Target, a nuclease from Bacillaceae: MFAEYRTKPYVILCYEALFRCLLERYRTNEILIADYNRYYAGFRGEKDVDYKLALYPHNDFLIHPDIRLKNFNHYFQIDTLILTKKFFCILEIKNISGELEYDPVLRQLIQKKGEVENGYKDPILQAEAQKVNLVTWLQKFNINIPVETISVISNPSTIIRIKEGDTEIYNKLIHAESLHEHLDKLSLKYTKDVLTKSTINKISNTILNENTPYLPNLFKTYNISEHHLIKGIQCPNCQHYPINRLYKKWFCPKCSTINHKAHERVILDYFLLYKNTITNKKCRQLLQITSGRTAYVILNSMKLSQTGKNSAREYHAPLLKNFPQNSDFLSRNRSILDFNNKNKSEIEDKFYLN

Starting minibinder, 92 residues: MPKFKSAEELIEFIKKQFKKAEKENEQAASYVALYLFDEAAEFVKYGDFPVSREQLERMKELAREIYERVKDKAPEHLRHRLREAFENFMSI

Predicted complex (target, then binder):
Amino acid sequence: MFAEYRTKPYVILCYEALFRCLLERYRTNEILIADYNRYYAGFRGEKDVDYKLALYPHNDFLIHPDIRLKNFNHYFQIDTLILTKKFFCILEIKNISGELEYDPVLRQLIQKKGEVENGYKDPILQAEAQKVNLVTWLQKFNINIPVETISVISNPSTIIRIKEGDTEIYNKLIHAESLHEHLDKLSLKYTKDVLTKSTINKISNTILNENTPYLPNLFKTYNISEHHLIKGIQCPNCQHYPINRLYKKWFCPKCSTINHKAHERVILDYFLLYKNTITNKKCRQLLQITSGRTAYVILNSMKLSQTGKNSAREYHAPLLKNFPQNSDFLSRNRSILDFNNKNKSEIEDKFYLN
Amino acid sequence: MPKFKSAEELIEFIKKQFKKAEKENEQAASYVALYLFDEAAEFVKYGDFPVSREQLERMKELAREIYERVKDKAPEHLRHRLREAFENFMSI
């Protein structure tokens, strides 16, 4: 059973927000698109493994996707954590294409893709590091349970080559297609209940309560300033900006389209890119409106948490899981984003964001 | 996840995978449905191959049939996510 369904992490929501907020001439930056494509491929690989886990015939697994927990002042991230009464299992998931060569002596993973070679961190070592962090975090429950690690290559077309080494590496670095076989091996290895269902549920609820997703600062990462950004609201139909605020609606002067809630995505994107709170004054600046009463009505219509009174009132971002999952105007076949890379060489508008 | 070369390949994949999930584990069926709605949306919006209006309506009919079979069987804490994935696909 899954404790939660995997949703887009902040990093993906932030890139999508950035592509919506950038002026069109900056949306075609190859570095920006390549970075987004890399994160999205990772997220997709993780979802593909979740799908294989959903098909695994078991009723005693409790699955936590995408968790980030803290030991004192140190955060650690686990792609997928499986809780059972008999053992815990960490899945470290990599979506890497091409031919992978693992050197067990050097503890190195090399991707070969045509004439290009790329070095990656050892996924077995990464999973083992997260095991150490998880065991430390578990000490507060006064339990001792075996913790297993598996590094999973989610792309089915990837060729894995392991240089001569320990046969145990074949149990630690696997294709997602063999995940069920390896879970069967673990279930045969661990036959004794170490924990009760009550203790598993307590650990699971603590994971949900302590989970702290990472929010990146993409404006800092790419040195983005105000002159790179759309001012006001862009028409979702014809991309004209700014559209005009009328009574309870937005009107595009170019295509005459009416939108009642076009402000909602813009305010949510502000939370992702700039700050997790917004004031009435900042809302007026963001939306290019002058009326404080209009901004008040807009902000209250979104049912956001609030703190403070009058001029000190701040409206708070929703939780990560409550952000919309759809990308509204992103297309992988558009010039801004091309996940298939078949036409990448035909899209040569390079802009440096400075 | 297979890379589909046509809408027909995707339709057949969805039918096969959902039927398999229902047979093997009823609790898994709602999770598999949620995944399949997301993948269908990805293919229609961002896939390499065009989808005709007729093909899209066939996909929506299939999605509706699947959703009706799982919506009340899904774990309560996941029902919102399942509905959101379904509605997102149906809005295309």

The site includes the target's N-terminal segment (M1 to R6), a helical stretch carrying R44, K47, Y51, A54 and L55, and a region near residue 330. The binder meets it mainly through helix 2, helped by helices 1 and 4. All structures and binding effects here are computed and should be read as plausible guesses, since none is measured. Mutations always belong to the binder, and the parent sequence is the best design so far.

## Variant 1

What do D38→E, H77→Y and N88→Q do to binding?

Prediction: Computed binding goes up, and this becomes the parent sequence. In helix 4, H77 hydrogen-bonds to the backbone of target A3, whereas the larger tyrosine lies against target F2, A3 and E4. In helix 2, the longer E38 keeps the salt bridge to target K47 and also reaches target Y5. Position 88 stays peripheral. Broader coverage of the target's N-terminus may explain the gain.

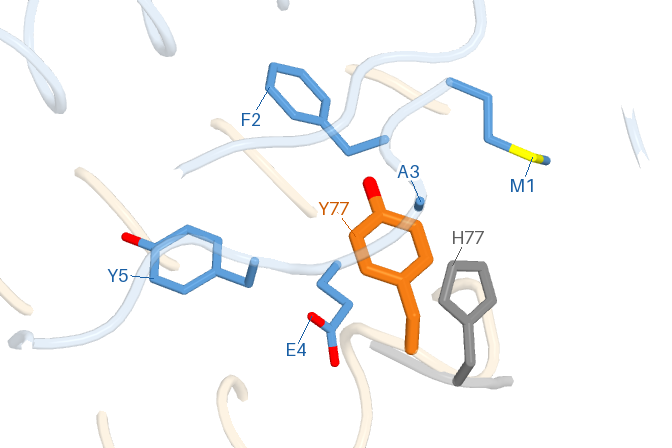
H77→Y beside target M1 to Y5, with the old side chain gray, the new one orange and target residues blue. Each close-up shows one of several predicted models, with close polar atoms joined by dashes; a bond that most other predictions lack is treated as absent in the text.

## Variant 2

How does the binder fare with E24→V, Q27→N, Y31→I and F49→V?

Prediction: Predicted binding is improved, and all four mutations are carried forward. V24 in helix 1 gains a nonpolar contact with target L55. N27 rests against target M1 and F2 and hydrogen-bonds to the F2 backbone, where glutamine only grazes M1. I31 keeps target F2 and Y5 but gives up D50 and A54, and the shifted pose brings binder A28 against target A54. Position 49 has no steady contact either way. No single mutation can take the credit.

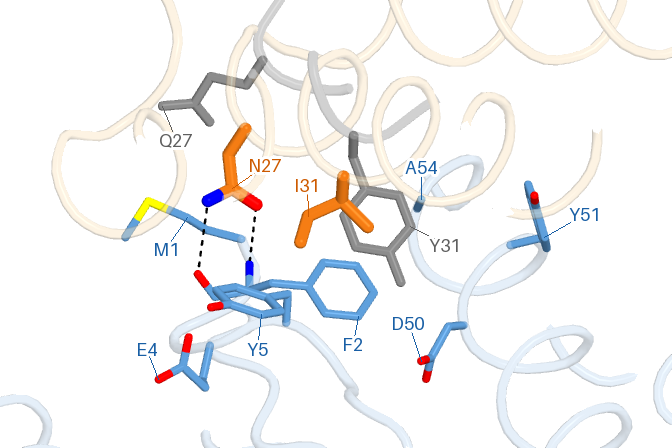
Y31→I and Q27→N with target M1, F2, Y5, D50 and A54.

## Variant 3

What follows from K3→E, A21→F, L36→M and Y77→T?

Prediction: Predicted binding is greatly reduced. The short T77 loses tyrosine's hydrogen bond and its coverage of target A3 to Y5. F21 gains target Y51, A54 and L55, but binder V24 and A28 lose their contacts there, perhaps crowded out. M36 stays against target Y51 without the backbone hydrogen bond, and position 3 remains uninvolved.

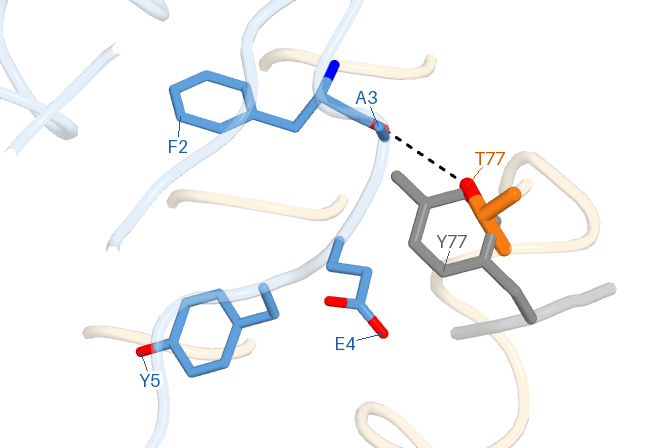
Y77→T beside target F2 to Y5.

## Variant 4

Are M1→L, A21→D and I31→V favored?

Prediction: The calculation disfavors them. L1 touches target D48 but lacks methionine's backbone hydrogen bond to it and contact with target Y51. D21 finds no partner, and its charge may suit the neighborhood of target L55 poorly. V31 retains target F2 and Y5.

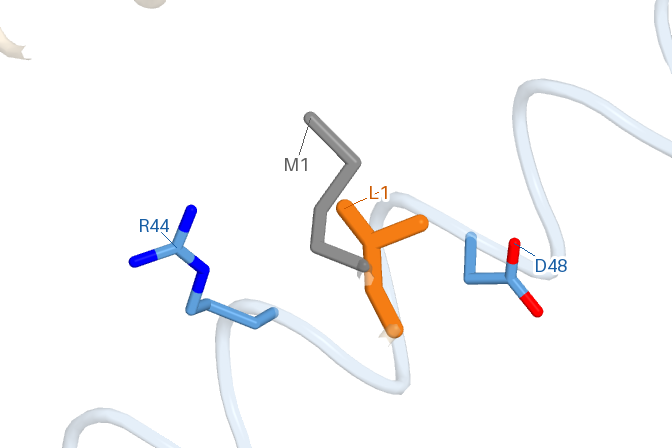
M1→L near target R44 and D48, with the old binder superimposed on the new pose.

## Variant 5

What happens with A28→I, I31→M, E38→R and L78→M?

Prediction: Computed binding drops sharply, and the binder cannot be placed reliably. Any explanation therefore rests on the parent sequence: arginine replaces the acidic partner of target K47 with a like charge, and isoleucine adds bulk against target A54. The methionines replace side chains that touch target Y5.

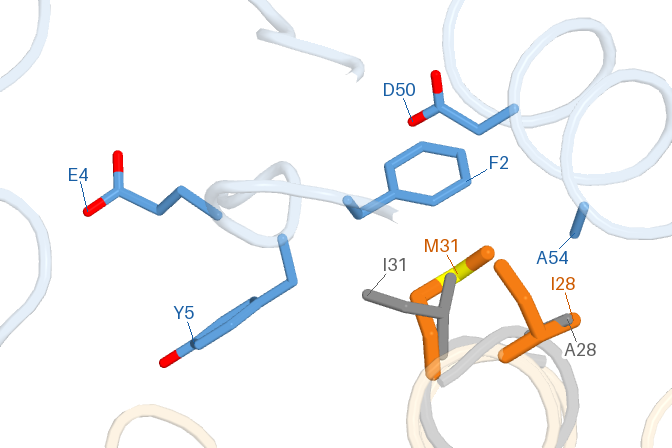
I31→M and A28→I with target F2, Y5, D50 and A54.

## Variant 6

Does binding change with A28→V, K45→R and G47→P?

Prediction: The variant is strongly disfavored by the calculation. V28 still meets target A54, but binder K20 and V24 leave target L55, suggesting that even modest bulk disturbs the fit. Proline, which restricts the backbone and has no amide hydrogen, loses loop residue G47's hydrogen bond to target R334. R45 loses lysine's faint contacts.

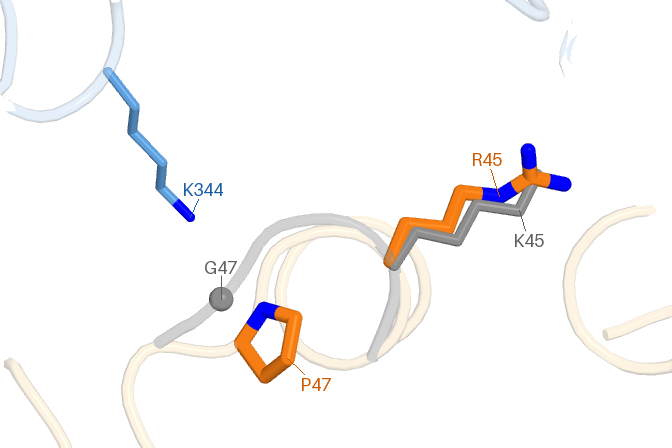
K45→R and G47→P with target K344, the old binder superimposed on the new pose.

## Variant 7

What is the effect of K20→M, N27→A, A28→W and E42→N?

Prediction: Predicted binding is greatly reduced, with no dependable pose. Tryptophan probably cannot fit where alanine meets target A54, and A27 cannot make asparagine's side-chain hydrogen bond. The parent sequence's contacts from K20 to target L55 and from E42 to target Y40 are also at stake.

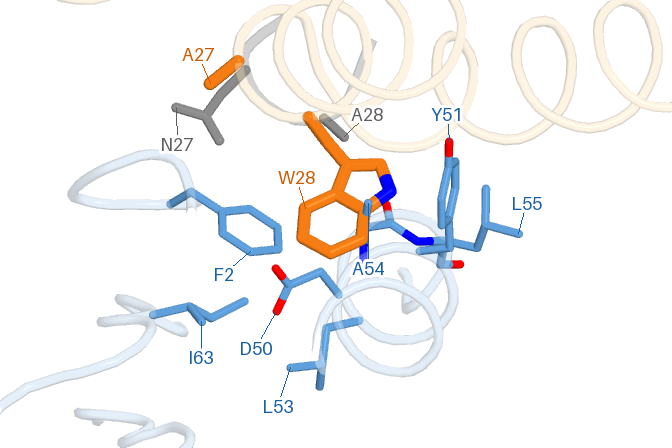
A28→W and N27→A near target F2, Y51, A54 and L55, with the variant superimposed on the earlier pose.

## Variant 8

How do N27→A, E39→Y and Y77→R compare with the parent sequence?

Prediction: Computed binding goes down. A27 lets go of target M1 and F2, and neutral Y39 forfeits the salt bridges to target R44 and K47. R77 trades aromatic packing for a salt bridge to target E4 and hydrogen bonds to the target backbone, apparently too little to offset the losses.

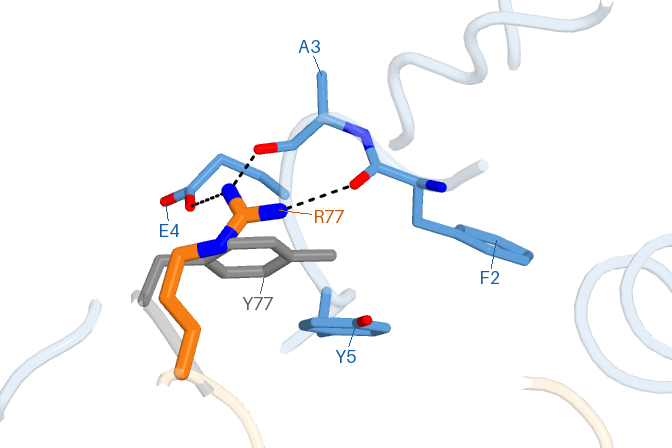
Y77→R beside target F2 to Y5.

## Variant 9

What do Y35→W, G47→E, D48→L and R81→Q bring?

Prediction: Predicted binding is reduced. W35 still lies against target K47 and Y51 but, lacking a hydroxyl, drops the hydrogen bonds to target D50 and the R6 backbone. E47 loses the backbone link to target R334, and Q81 only brushes target Y5, which arginine covers. L48 swaps target N341 for Y352. The lost hydrogen bonds may well contribute.

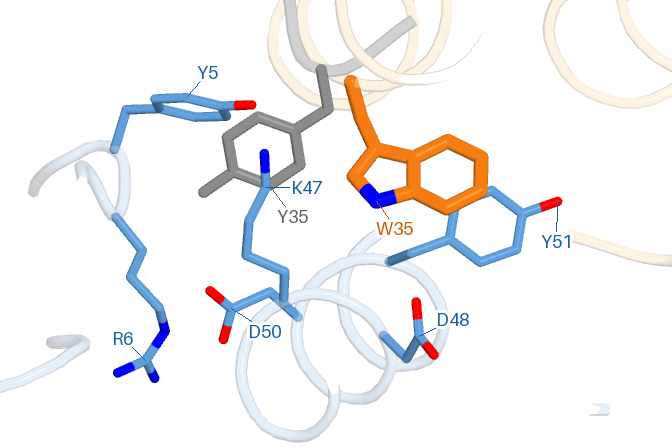
Y35→W among target R6, K47, D50 and Y51.

## Variant 10

Do V24→I, Y46→L and D48→S make a difference?

Prediction: Predicted binding is essentially unchanged, and the parent sequence stays. I24 keeps target L55 and adds P57. L46 gives up tyrosine's contacts with target S327 to F329, and S48 leaves target N341. Either these contacts matter little here or gains elsewhere balance them.

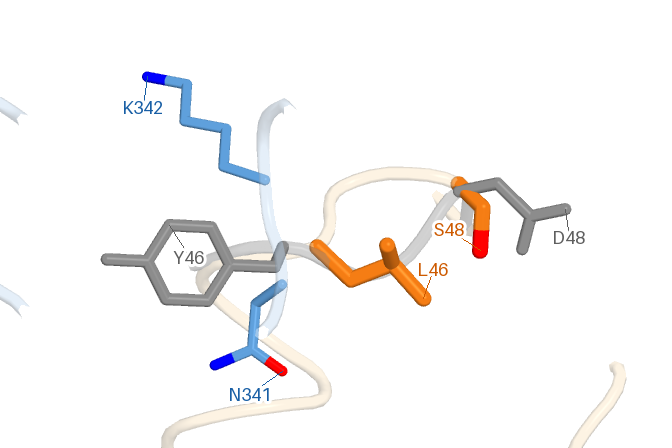
Y46→L and D48→S with target N341 and K342, the old binder superimposed on the new pose.

## Variant 11

What results from K20→R, I31→F, L34→M and Y46→W?

Prediction: The calculation disfavors this set. R20 and M34 keep their respective contacts with target L55 and Y5. F31 adds target D50 and A54, but binder N27 loses target M1 and its hydrogen bond to F2, possibly displaced by the ring. W46 sits against target S331 instead of S327 to F329.

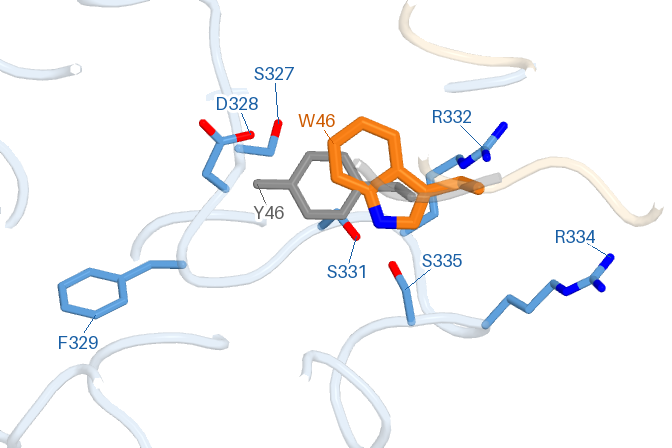
Y46→W near target S327 to F329, S331 and R334.

## Variant 12

How does binding respond to L36→I, E39→Y, K45→R and L78→K?

Prediction: Computed binding falls steeply. I36 loses target Y51, Y39 loses its position's salt bridges, and R45 sits near the like charge of target R332, so both packing and electrostatics probably suffer. K78 keeps target Y5 and bonds to the target F2 backbone, while binder N27 loses its own bond there.

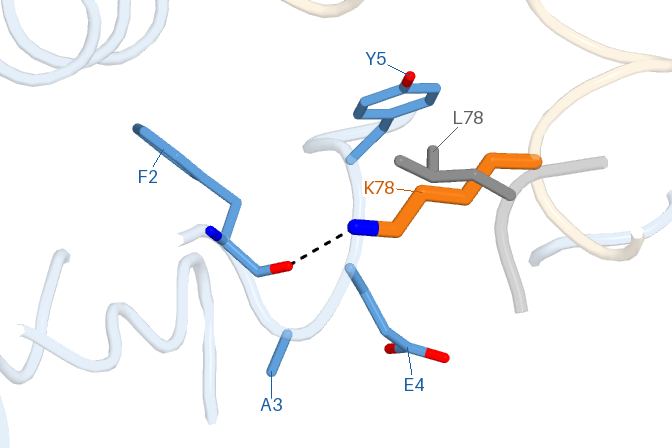
L78→K beside target F2 to Y5.

## Variant 13

What comes of E39→D, Y46→F and D48→N?

Prediction: Predicted binding is improved, making this the parent sequence. The shorter D39 preserves the salt bridges to target R44 and K47 and adds a hydrogen bond to target Y51. Without the hydroxyl, F46 moves from target S327 to F329 onto L330 and L337, a plausible home for a nonpolar ring. N48 loosens the contact with target N341. Their separate contributions are unresolved.

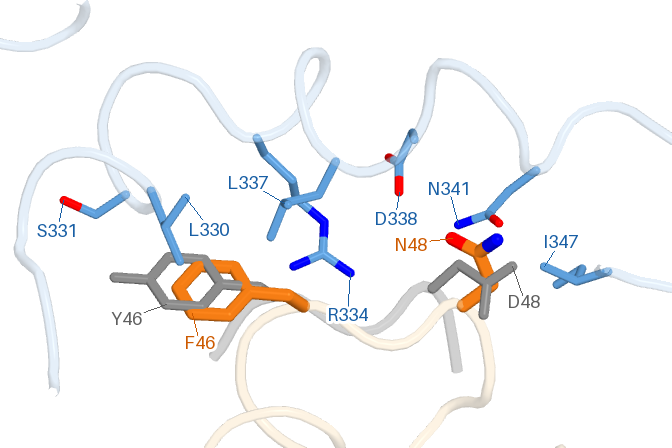
Y46→F and D48→N with target L330, R334, L337 and N341.

## Variant 14

Where do N27→M, D39→Y and F46→L leave binding?

Prediction: Computed binding goes down substantially. M27 keeps target M1 but loses F2, Y39 only skims target R44, and L46 leaves target L330 and L337, bonding through its backbone to R334. Since L46 is tolerated in variant 10, positions 27 and 39 are the likelier causes, though the parent sequence differs.

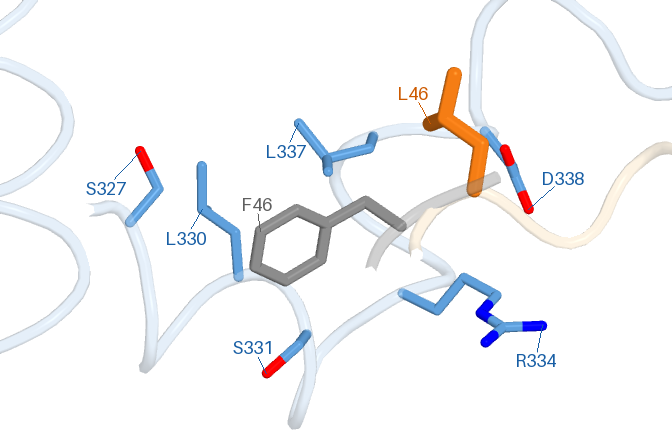
F46→L near target L330, R334 and L337.

## What the predictions favor

The best design is variant 13, which includes the mutations of variants 1 and 2. It has a confidently modelled interface and far better predicted binding than the start.

Final sequence: MPKFKSAEELIEFIKKQFKKAEKVNENAASIVALYLFEDAAEFVKFGNVPVSREQLERMKELAREIYERVKDKAPEYLRHRLREAFEQFMSI

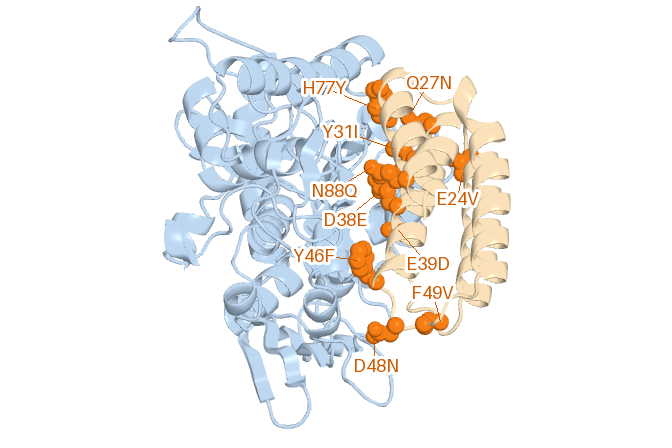
The final complex, with the target pale blue, the binder pale orange and side chains that differ from the start as orange spheres.

Because mutations always come in groups, each preference is an inference. Along the target's N-terminus, the predictions favor hydrogen bonding from binder N27 and Y77, with I31, L34, L78 and R81 against target Y5. Target R44 and K47 call for acids at binder positions 38 and 39. Around target Y51, the favored set is binder V32, L36 and Y35, whose hydroxyl offers hydrogen bonds. Target A54 and L55 suit a small alanine at binder position 28 and valine or isoleucine at 24. Binder F46 suits target L330 and L337, with G47 bonding to target R334.

The predictions argue against bulk at binder position 28, losing the acids at 38 and 39, replacing N27, Y77 or G47, and arginine at 45.